# A minibinder against ribosome-binding factor A

The target is ribosome-binding factor A from a Clostridiales bacterium, a protein that helps the small ribosomal subunit mature. The site spans the exposed face of its β-sheet and the neighbouring helices and loops.

Target sequence: MNTNRMARIDSEIQTALSNTLTYDMNSKELEGVMVSVISCHTSKDLKHCRVLISIFPETDKEKKFFAIKNAIPFLRKELARKVNLRVVPELTFEIDDSAAYGANIDRIIASLHKGDKNG

Starting binder, a helical protein of 93 residues: SERELRRGFFGHLARHYARQGLEELAKRLIELMETAKSAEEVFERFREVVEELKEEGVKLDKQFTDVDKLRKIYNIQKEKEEEEEKKKEEELQ

Here is the predicted structure of the unmutated complex.
């Protein structure tokens, strides 16, 4: 019970945050910035949600991350509007800095070029 | 440069799709990025790929399959790069 319900809640929060970050932001620092919501993990008491994100372009990543954290009250307001939750969790954002993420895409690109000399 | 921008932008999108389990979408986007003559051509052909996958019943991430929105984001990044290059030229003069 709790596992399937928590997964559904995490999915709904991820979708709402993705839409808000894509369509509803008015921060100058985030203009032209892709903020990818990779995963959400909500605590069982529904009071806390860890949100893993990726930021592109990575130039001035600290400023962009700070802008996202400053927008948390707005993000929580939009989350309350978009998801039917009795309690709106506190949001903690974390940047995904996994080096393996970049290596995986490089392997995909390389596999596309094995038979092509003029790639 | 415009070529570096295209590779960075569409590479990031491809990585996003791969992280979501949509590896075939990521592969097709990389192929478009490398074969298209311009970013505009990538967006138009990518729209066709997205529609094809929807017809096949593939569940797609709404956030990054809205081609019109992606084009707007790309153009803002392009404008910012052009502004940075213009400032560099003015500082060297």
């Amino acid at each position: 019970m709790n596992t399937n319900r928590m997964a559904r809640i995490d999915s709904e929060i991820q979708t709402a945050l993705s839409n808000t970050l894509t369509y509803d932001m008015n921060s100058k620092e985030l203009e032209g910035v892709m903020v990818s919501v990779i995963s959400c993990h909500t605590s069982k008491d529904l009071k806390h949600c860890r949100v893993l994100i990726s930021i592109f372009p990575e130039t001035d990543k600290e400023k962009k991350f700070f802008a996202i954290k400053n927008a948390i009250p707005f993000l929580r307001k939009e989350l309350a509007r978009k998801v039917n939750l009795r309690v709106v969790p506190e949001l903690t954002f974390e940047i995904d800095d996994s080096a393996a993420y970049g290596a995986n895409i490089d392997r995909i690109i390389a596999s596309l070029h094995k038979g092509d000399k003029n790639g | 440069s415009e070529r570096e921008l295209r590779r960075g932008f569409f590479g990031h999108l491809a990585r996003h799709y791969a992280r979501q389990g949509l590896e075939e979408l990521a592969k097709r986007l990389i192929e478009l990025m490398e074969t298209a003559k311009s970013a505009e051509e990538v967006f138009e052909r990518f729209r066709e790929v997205v529609e094809e996958l929807k017809e096949e019943g593939v569940k797609l991430d709404k956030q990054f399959t809205d081609v019109d929105k992606l084009r707007k984001i790309y153009n803002i990044q392009k404008e910012k790069e052009e502004e940075e290059e213009k400032k560099k030229e003015e500082e060297l003069q």

All structures and outcomes here come from computation, not experiment. Every mutation is in the binder, and each variant is made from and compared with the template, the best design so far.

## Contacts at the rim and on the sheet

How do tyrosine in place of Glu34 and asparagine in place of Ile76 affect binding?

Result: Very negatively, the prediction says. In the template, Glu34 on helix 2 hydrogen-bonds to target His113, and Ile76 on helix 4 rests against target Glu31 and Gly32. The variant cannot be placed reliably on the target, so its contacts offer no explanation.

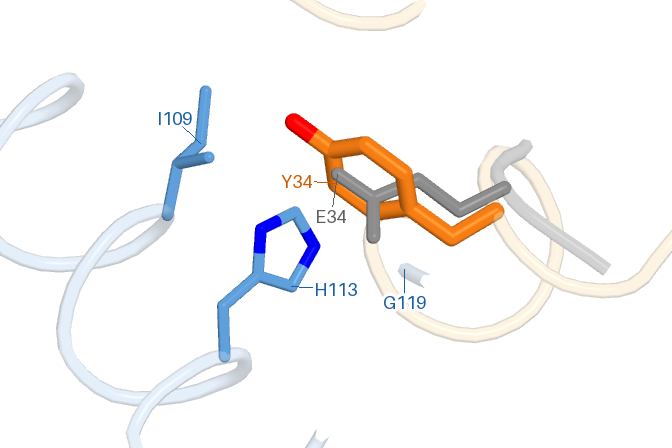
Tyrosine in place of Glu34, overlaid on the earlier pose near target Ile109 and His113, with the old side chain gray, the new one orange and target residues blue. Each close-up shows one of several predicted models, with close polar atoms joined by dashes; the text counts only contacts that most of the models share.

Is the variant with leucine in place of both Phe9 and Ile76 an improvement?

Result: No, it is a predicted step backward. On helix 1, Leu9 meets target Phe56 instead of Met34, while Leu76 keeps target Gly32 but loses Glu31. Either change could weaken the packing.

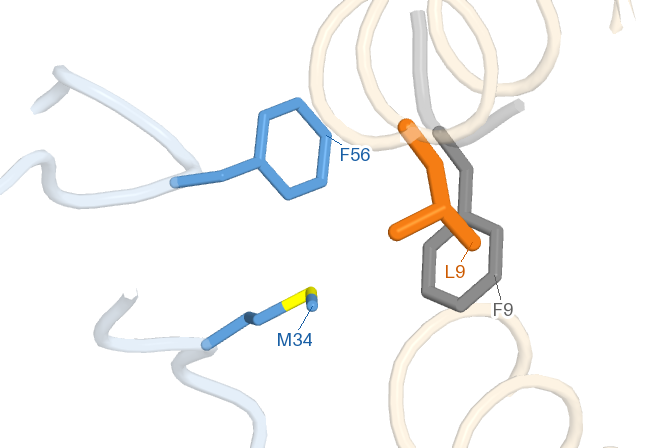
Leucine in place of Phe9, with target Met34 and Phe56.

## The binder's loop and first helix

In which direction does arginine in place of Lys62 push binding?

Result: Upward, as modelled, and this variant becomes the template. Both side chains in this loop position only graze target Tyr23, so direct contact does not explain the gain. Elsewhere, binder Gln20 gains a hydrogen bond to the backbone of target Ile38, which may contribute.

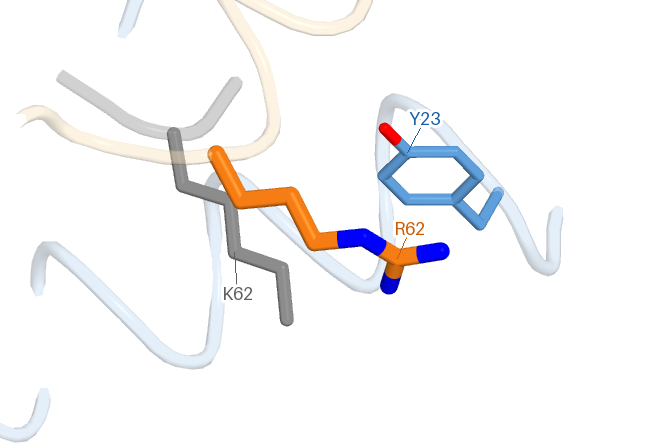
Arginine in place of Lys62, near target Tyr23.

What is the impact of phenylalanine in place of His12 with leucine in place of Arg15?

Result: Negligible, by prediction, so the template stays. His12 lies against target Met34 and Phe56 and hydrogen-bonds to Ser36. Phe12 gives up that bond but spreads onto target Ser36, Ser54, Ile55 and Tyr101, while position 15 trades target Ile105 for Tyr101. Gains and losses may cancel.

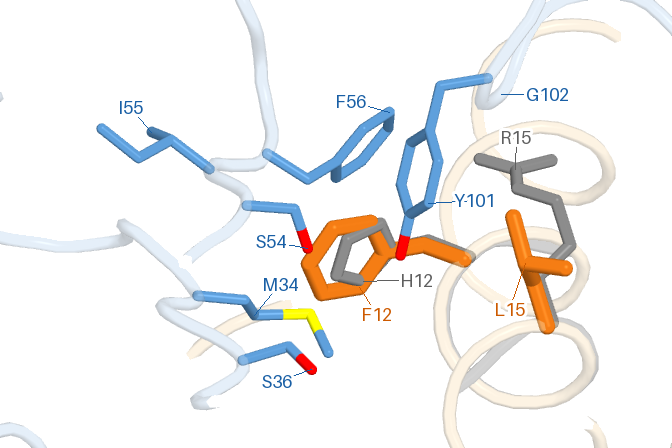
Phenylalanine in place of His12 and leucine in place of Arg15, with target Met34, Ser36, Phe56 and Tyr101.

Does tyrosine in place of Phe9, with proline in place of Arg19, improve on the template?

Result: No, predicted binding falls sharply. Tyr9 keeps the template's contacts with target Met34 and Phe56. Pro19 loses arginine's packing against target Ile38 and its salt bridge to Asp96. Proline also disrupts helices, making it the likelier cause.

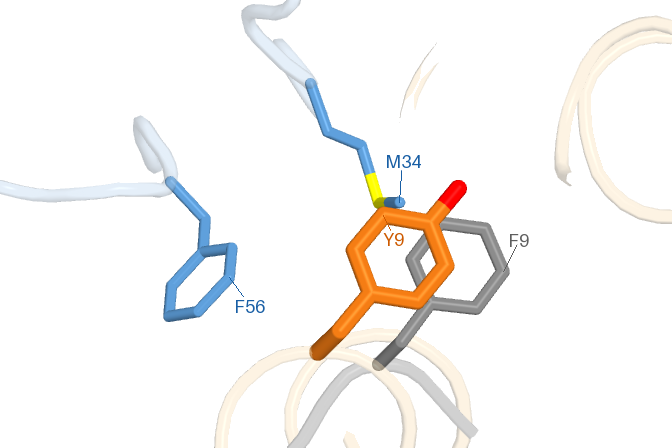
Tyrosine in place of Phe9, with target Met34 and Phe56.

Which way does phenylalanine in place of Arg3 move binding?

Result: Downward, in the model. Neither side chain, near the start of helix 1, makes lasting contact with the target, so the interface does not account for the drop.

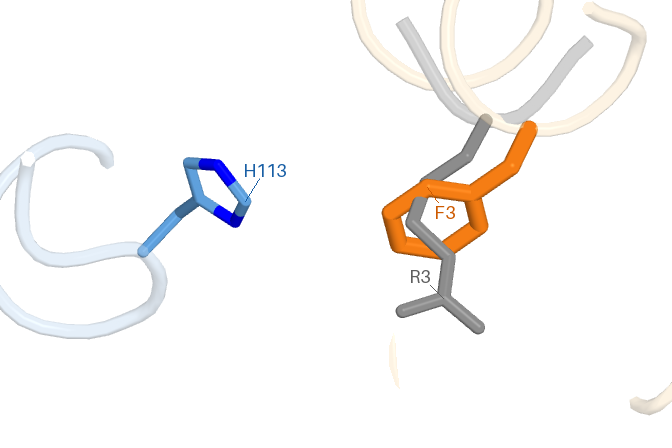
Phenylalanine in place of Arg3, with target His113.

How do histidine in place of Arg19 and lysine in place of Glu34 affect binding?

Result: Negatively, the prediction suggests. His19 touches target Ile38 and Tyr101 but forms no salt bridge with Asp96, probably because it is shorter and mostly uncharged. Position 34 reverses charge, yet only brushes the target before and after.

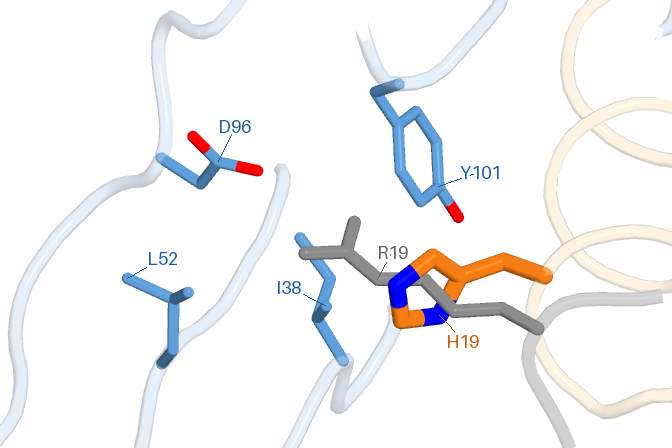
Histidine in place of Arg19, with target Ile38, Asp96 and Tyr101.

Is tyrosine in place of Arg3, with phenylalanine in place of Leu13, an improvement?

Result: No, it is expected to bind less well. Phe13 rests more fully on target Met34 than leucine does, and position 3 still has no stable partner. These contacts leave the decline unexplained, though an aromatic residue at position 3 also fared poorly alone.

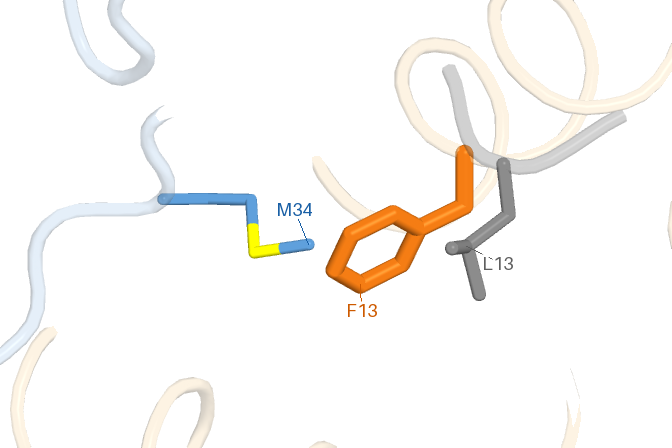
Phenylalanine in place of Leu13, with target Met34.

## The loop and the fourth helix

In which direction do histidine in place of Gln63 and serine in place of Ile76 push binding?

Result: Steeply downward, as computed. His63 loses glutamine's hydrogen bond to target Ser18, though it bonds to Asn19 and reaches Thr22 and Tyr23. Small, polar Ser76 scarcely meets target Gly32, and binder Gln77 stops packing there too. The wider loop contact apparently cannot offset these losses.

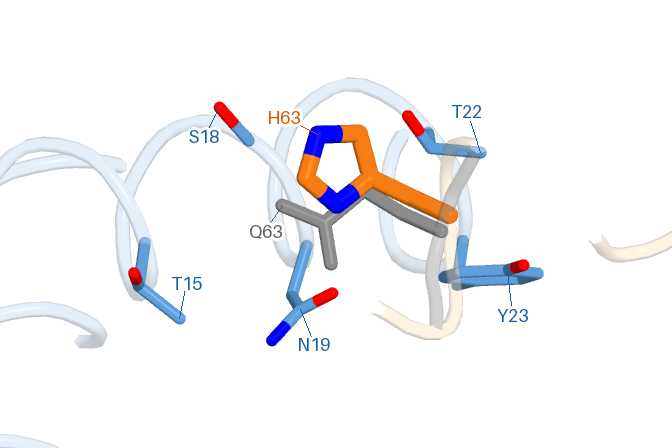
Histidine in place of Gln63, with target Ser18, Asn19, Thr22 and Tyr23.

What is the impact of leucine in place of Arg3 with serine in place of Phe64?

Result: Negligible, in the prediction. Position 3 stays clear of the target, and Ser64 gives up the ring's packing on target Met34 and Ser36. Binder Gln63 gains contact with target Tyr23, which may compensate. The template is kept.

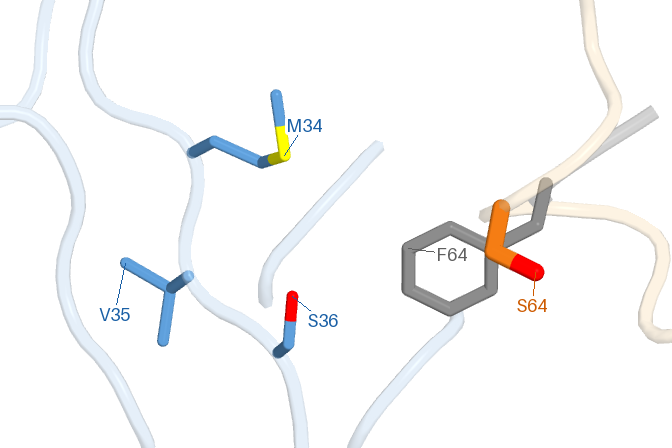
Serine in place of Phe64, with target Met34, Val35 and Ser36.

## Helix 1 across the sheet

Does valine in place of Phe9, with proline in place of His16, improve on the template?

Result: No, it is a large predicted step backward. Val9 keeps target Phe56 but loses Met34. Pro16 still touches target Ser36 and adds Ile38, but it probably strains the helix. The two effects cannot be separated.

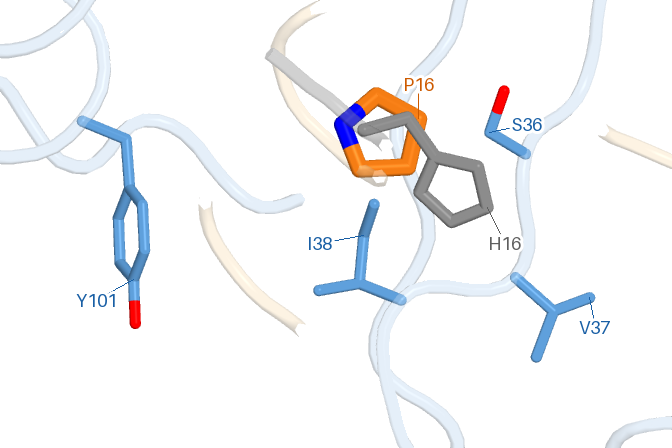
Proline in place of His16, with target Ser36 and Ile38.

Which way does asparagine in place of His12 move binding?

Result: Far downward, by prediction. Asn12 loses target Met34 and the hydrogen bond to Ser36, and only skims Phe56. The binder shifts, pulling its Phe9 off target Met34 and its Arg19 off target Ile38. A ring at position 12 seems to seat the helix on the sheet.

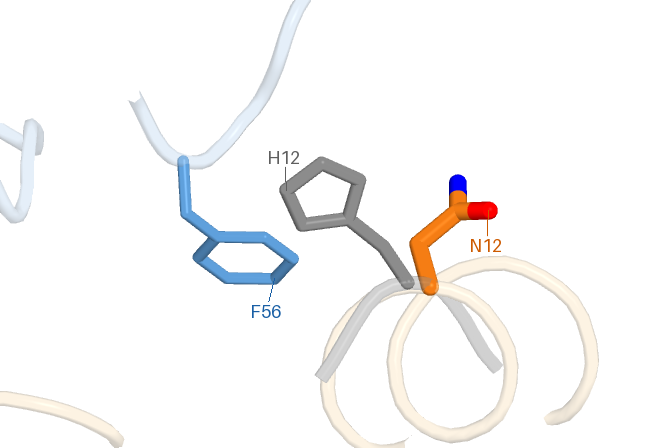
Asparagine in place of His12 near target Phe56, with the old binder overlaid on the new pose.

How does alanine in place of Phe9 affect binding?

Result: Very negatively, as modelled. Like leucine and valine, alanine touches target Phe56 but not Met34. This lone mutation suggests that a large ring is needed to span both hydrophobic side chains.

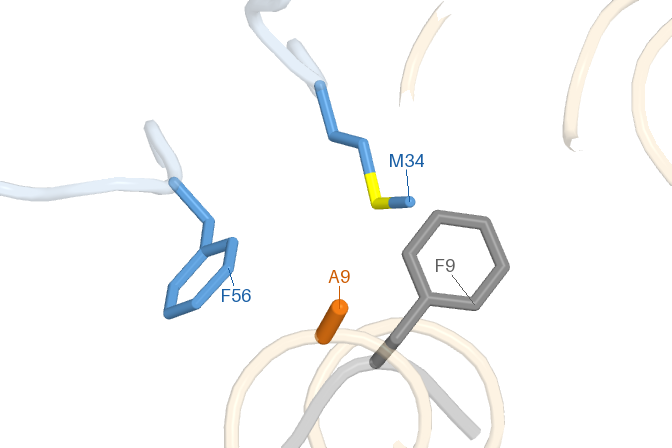
Alanine in place of Phe9, with target Met34 and Phe56.

## Polar contacts around the sheet

Is asparagine in place of Gln63 an improvement?

Result: No, predicted binding weakens. Asn63 still lies against target Ser18 but loses the hydrogen bond, plausibly because its amide is one carbon shorter in reach. Binder Gln20 also loses its bonds to target Gln14 and the Ile38 backbone.

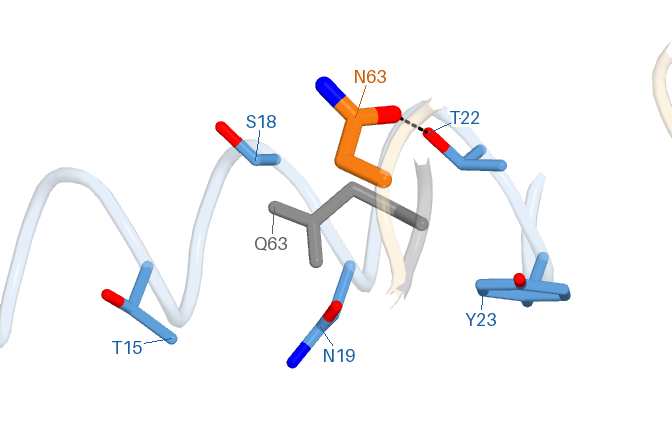
Asparagine in place of Gln63, with target Ser18, Asn19 and Thr22.

In which direction do phenylalanine in place of His12 and glutamine in place of Lys80 push binding?

Result: Upward, as computed, and both mutations enter the template. Phe12 covers target Met34, Ser36, Ser54, Ile55 and Phe56, while binder His16 takes over the hydrogen bond to Ser36. Gln80 keeps lysine's bond to the backbone of target Glu31. Binder Arg62 now engages target Ser11 and Gln14, although binder Asp66 and Lys69 lose bonds to target Tyr23 and Thr22. Broader packing may help, but Phe12 brought no net gain alongside Leu15, and neither mutation is tested alone.

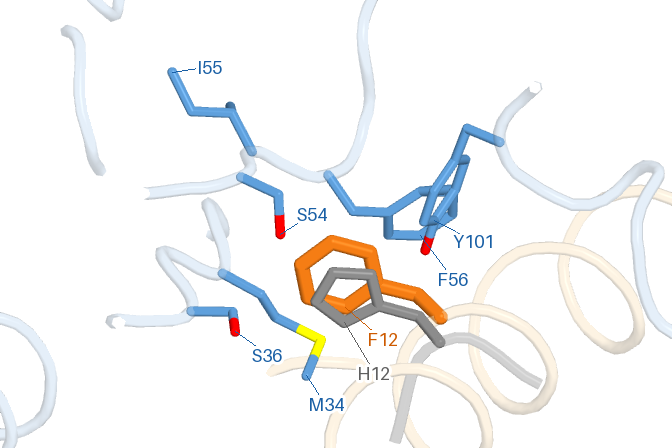
Phenylalanine in place of His12, with target Met34, Ser36, Ser54, Ile55 and Phe56.

What is the impact of glycine in place of Arg19 with leucine in place of Glu23?

Result: Strongly negative, the model suggests. Gly19 has no side chain to meet target Ile38 or Asp96, and it may loosen the helix. Leu23, on helix 2, loses glutamate's contact with target Leu112. Binder Gln20 and Arg62 shed contacts as well.

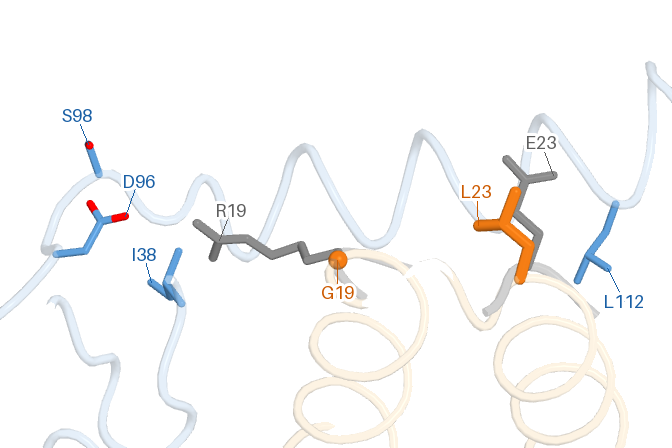
Glycine in place of Arg19 and leucine in place of Glu23, with target Ile38, Asp96 and Leu112.

## The resulting interface

The best design carries arginine in place of Lys62, phenylalanine in place of His12 and glutamine in place of Lys80. It is predicted to bind far better than the starting design, with a confidently modelled interface.

Its sequence: SERELRRGFFGFLARHYARQGLEELAKRLIELMETAKSAEEVFERFREVVEELKEEGVKLDRQFTDVDKLRKIYNIQKEQEEEEEKKKEEELQ

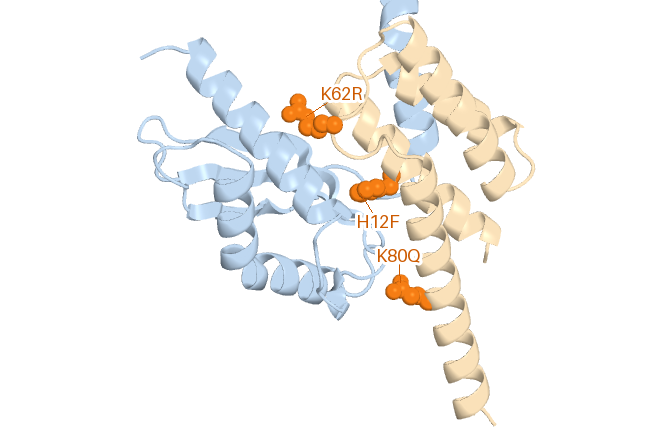
The final complex, with the target pale blue, the binder pale orange and side chains that differ from the start as orange spheres.

What does this target want from a binder?

The predictions favor rings at binder positions 9 and 12, covering target Met34 and Phe56. Around them, they favor long polar side chains: Arg19 reaching target Asp96, Arg62 beside target Ser11, Gln14 and Thr15, and Gln63 beside target Ser18 and Thr22. Binder His16 supplies a hydrogen bond to target Ser36, while binder Ile76, Gln77 and Gln80 hold the target's loop at Glu31 and Gly32. Binder Phe64 appears more dispensable.

The predictions disfavor small side chains at positions 9 and 12, a shorter amide at 63 and an aromatic residue at 3. Replacing Arg19 or Ile76, or putting proline in helix 1, also looks risky, though that evidence comes only from paired mutations.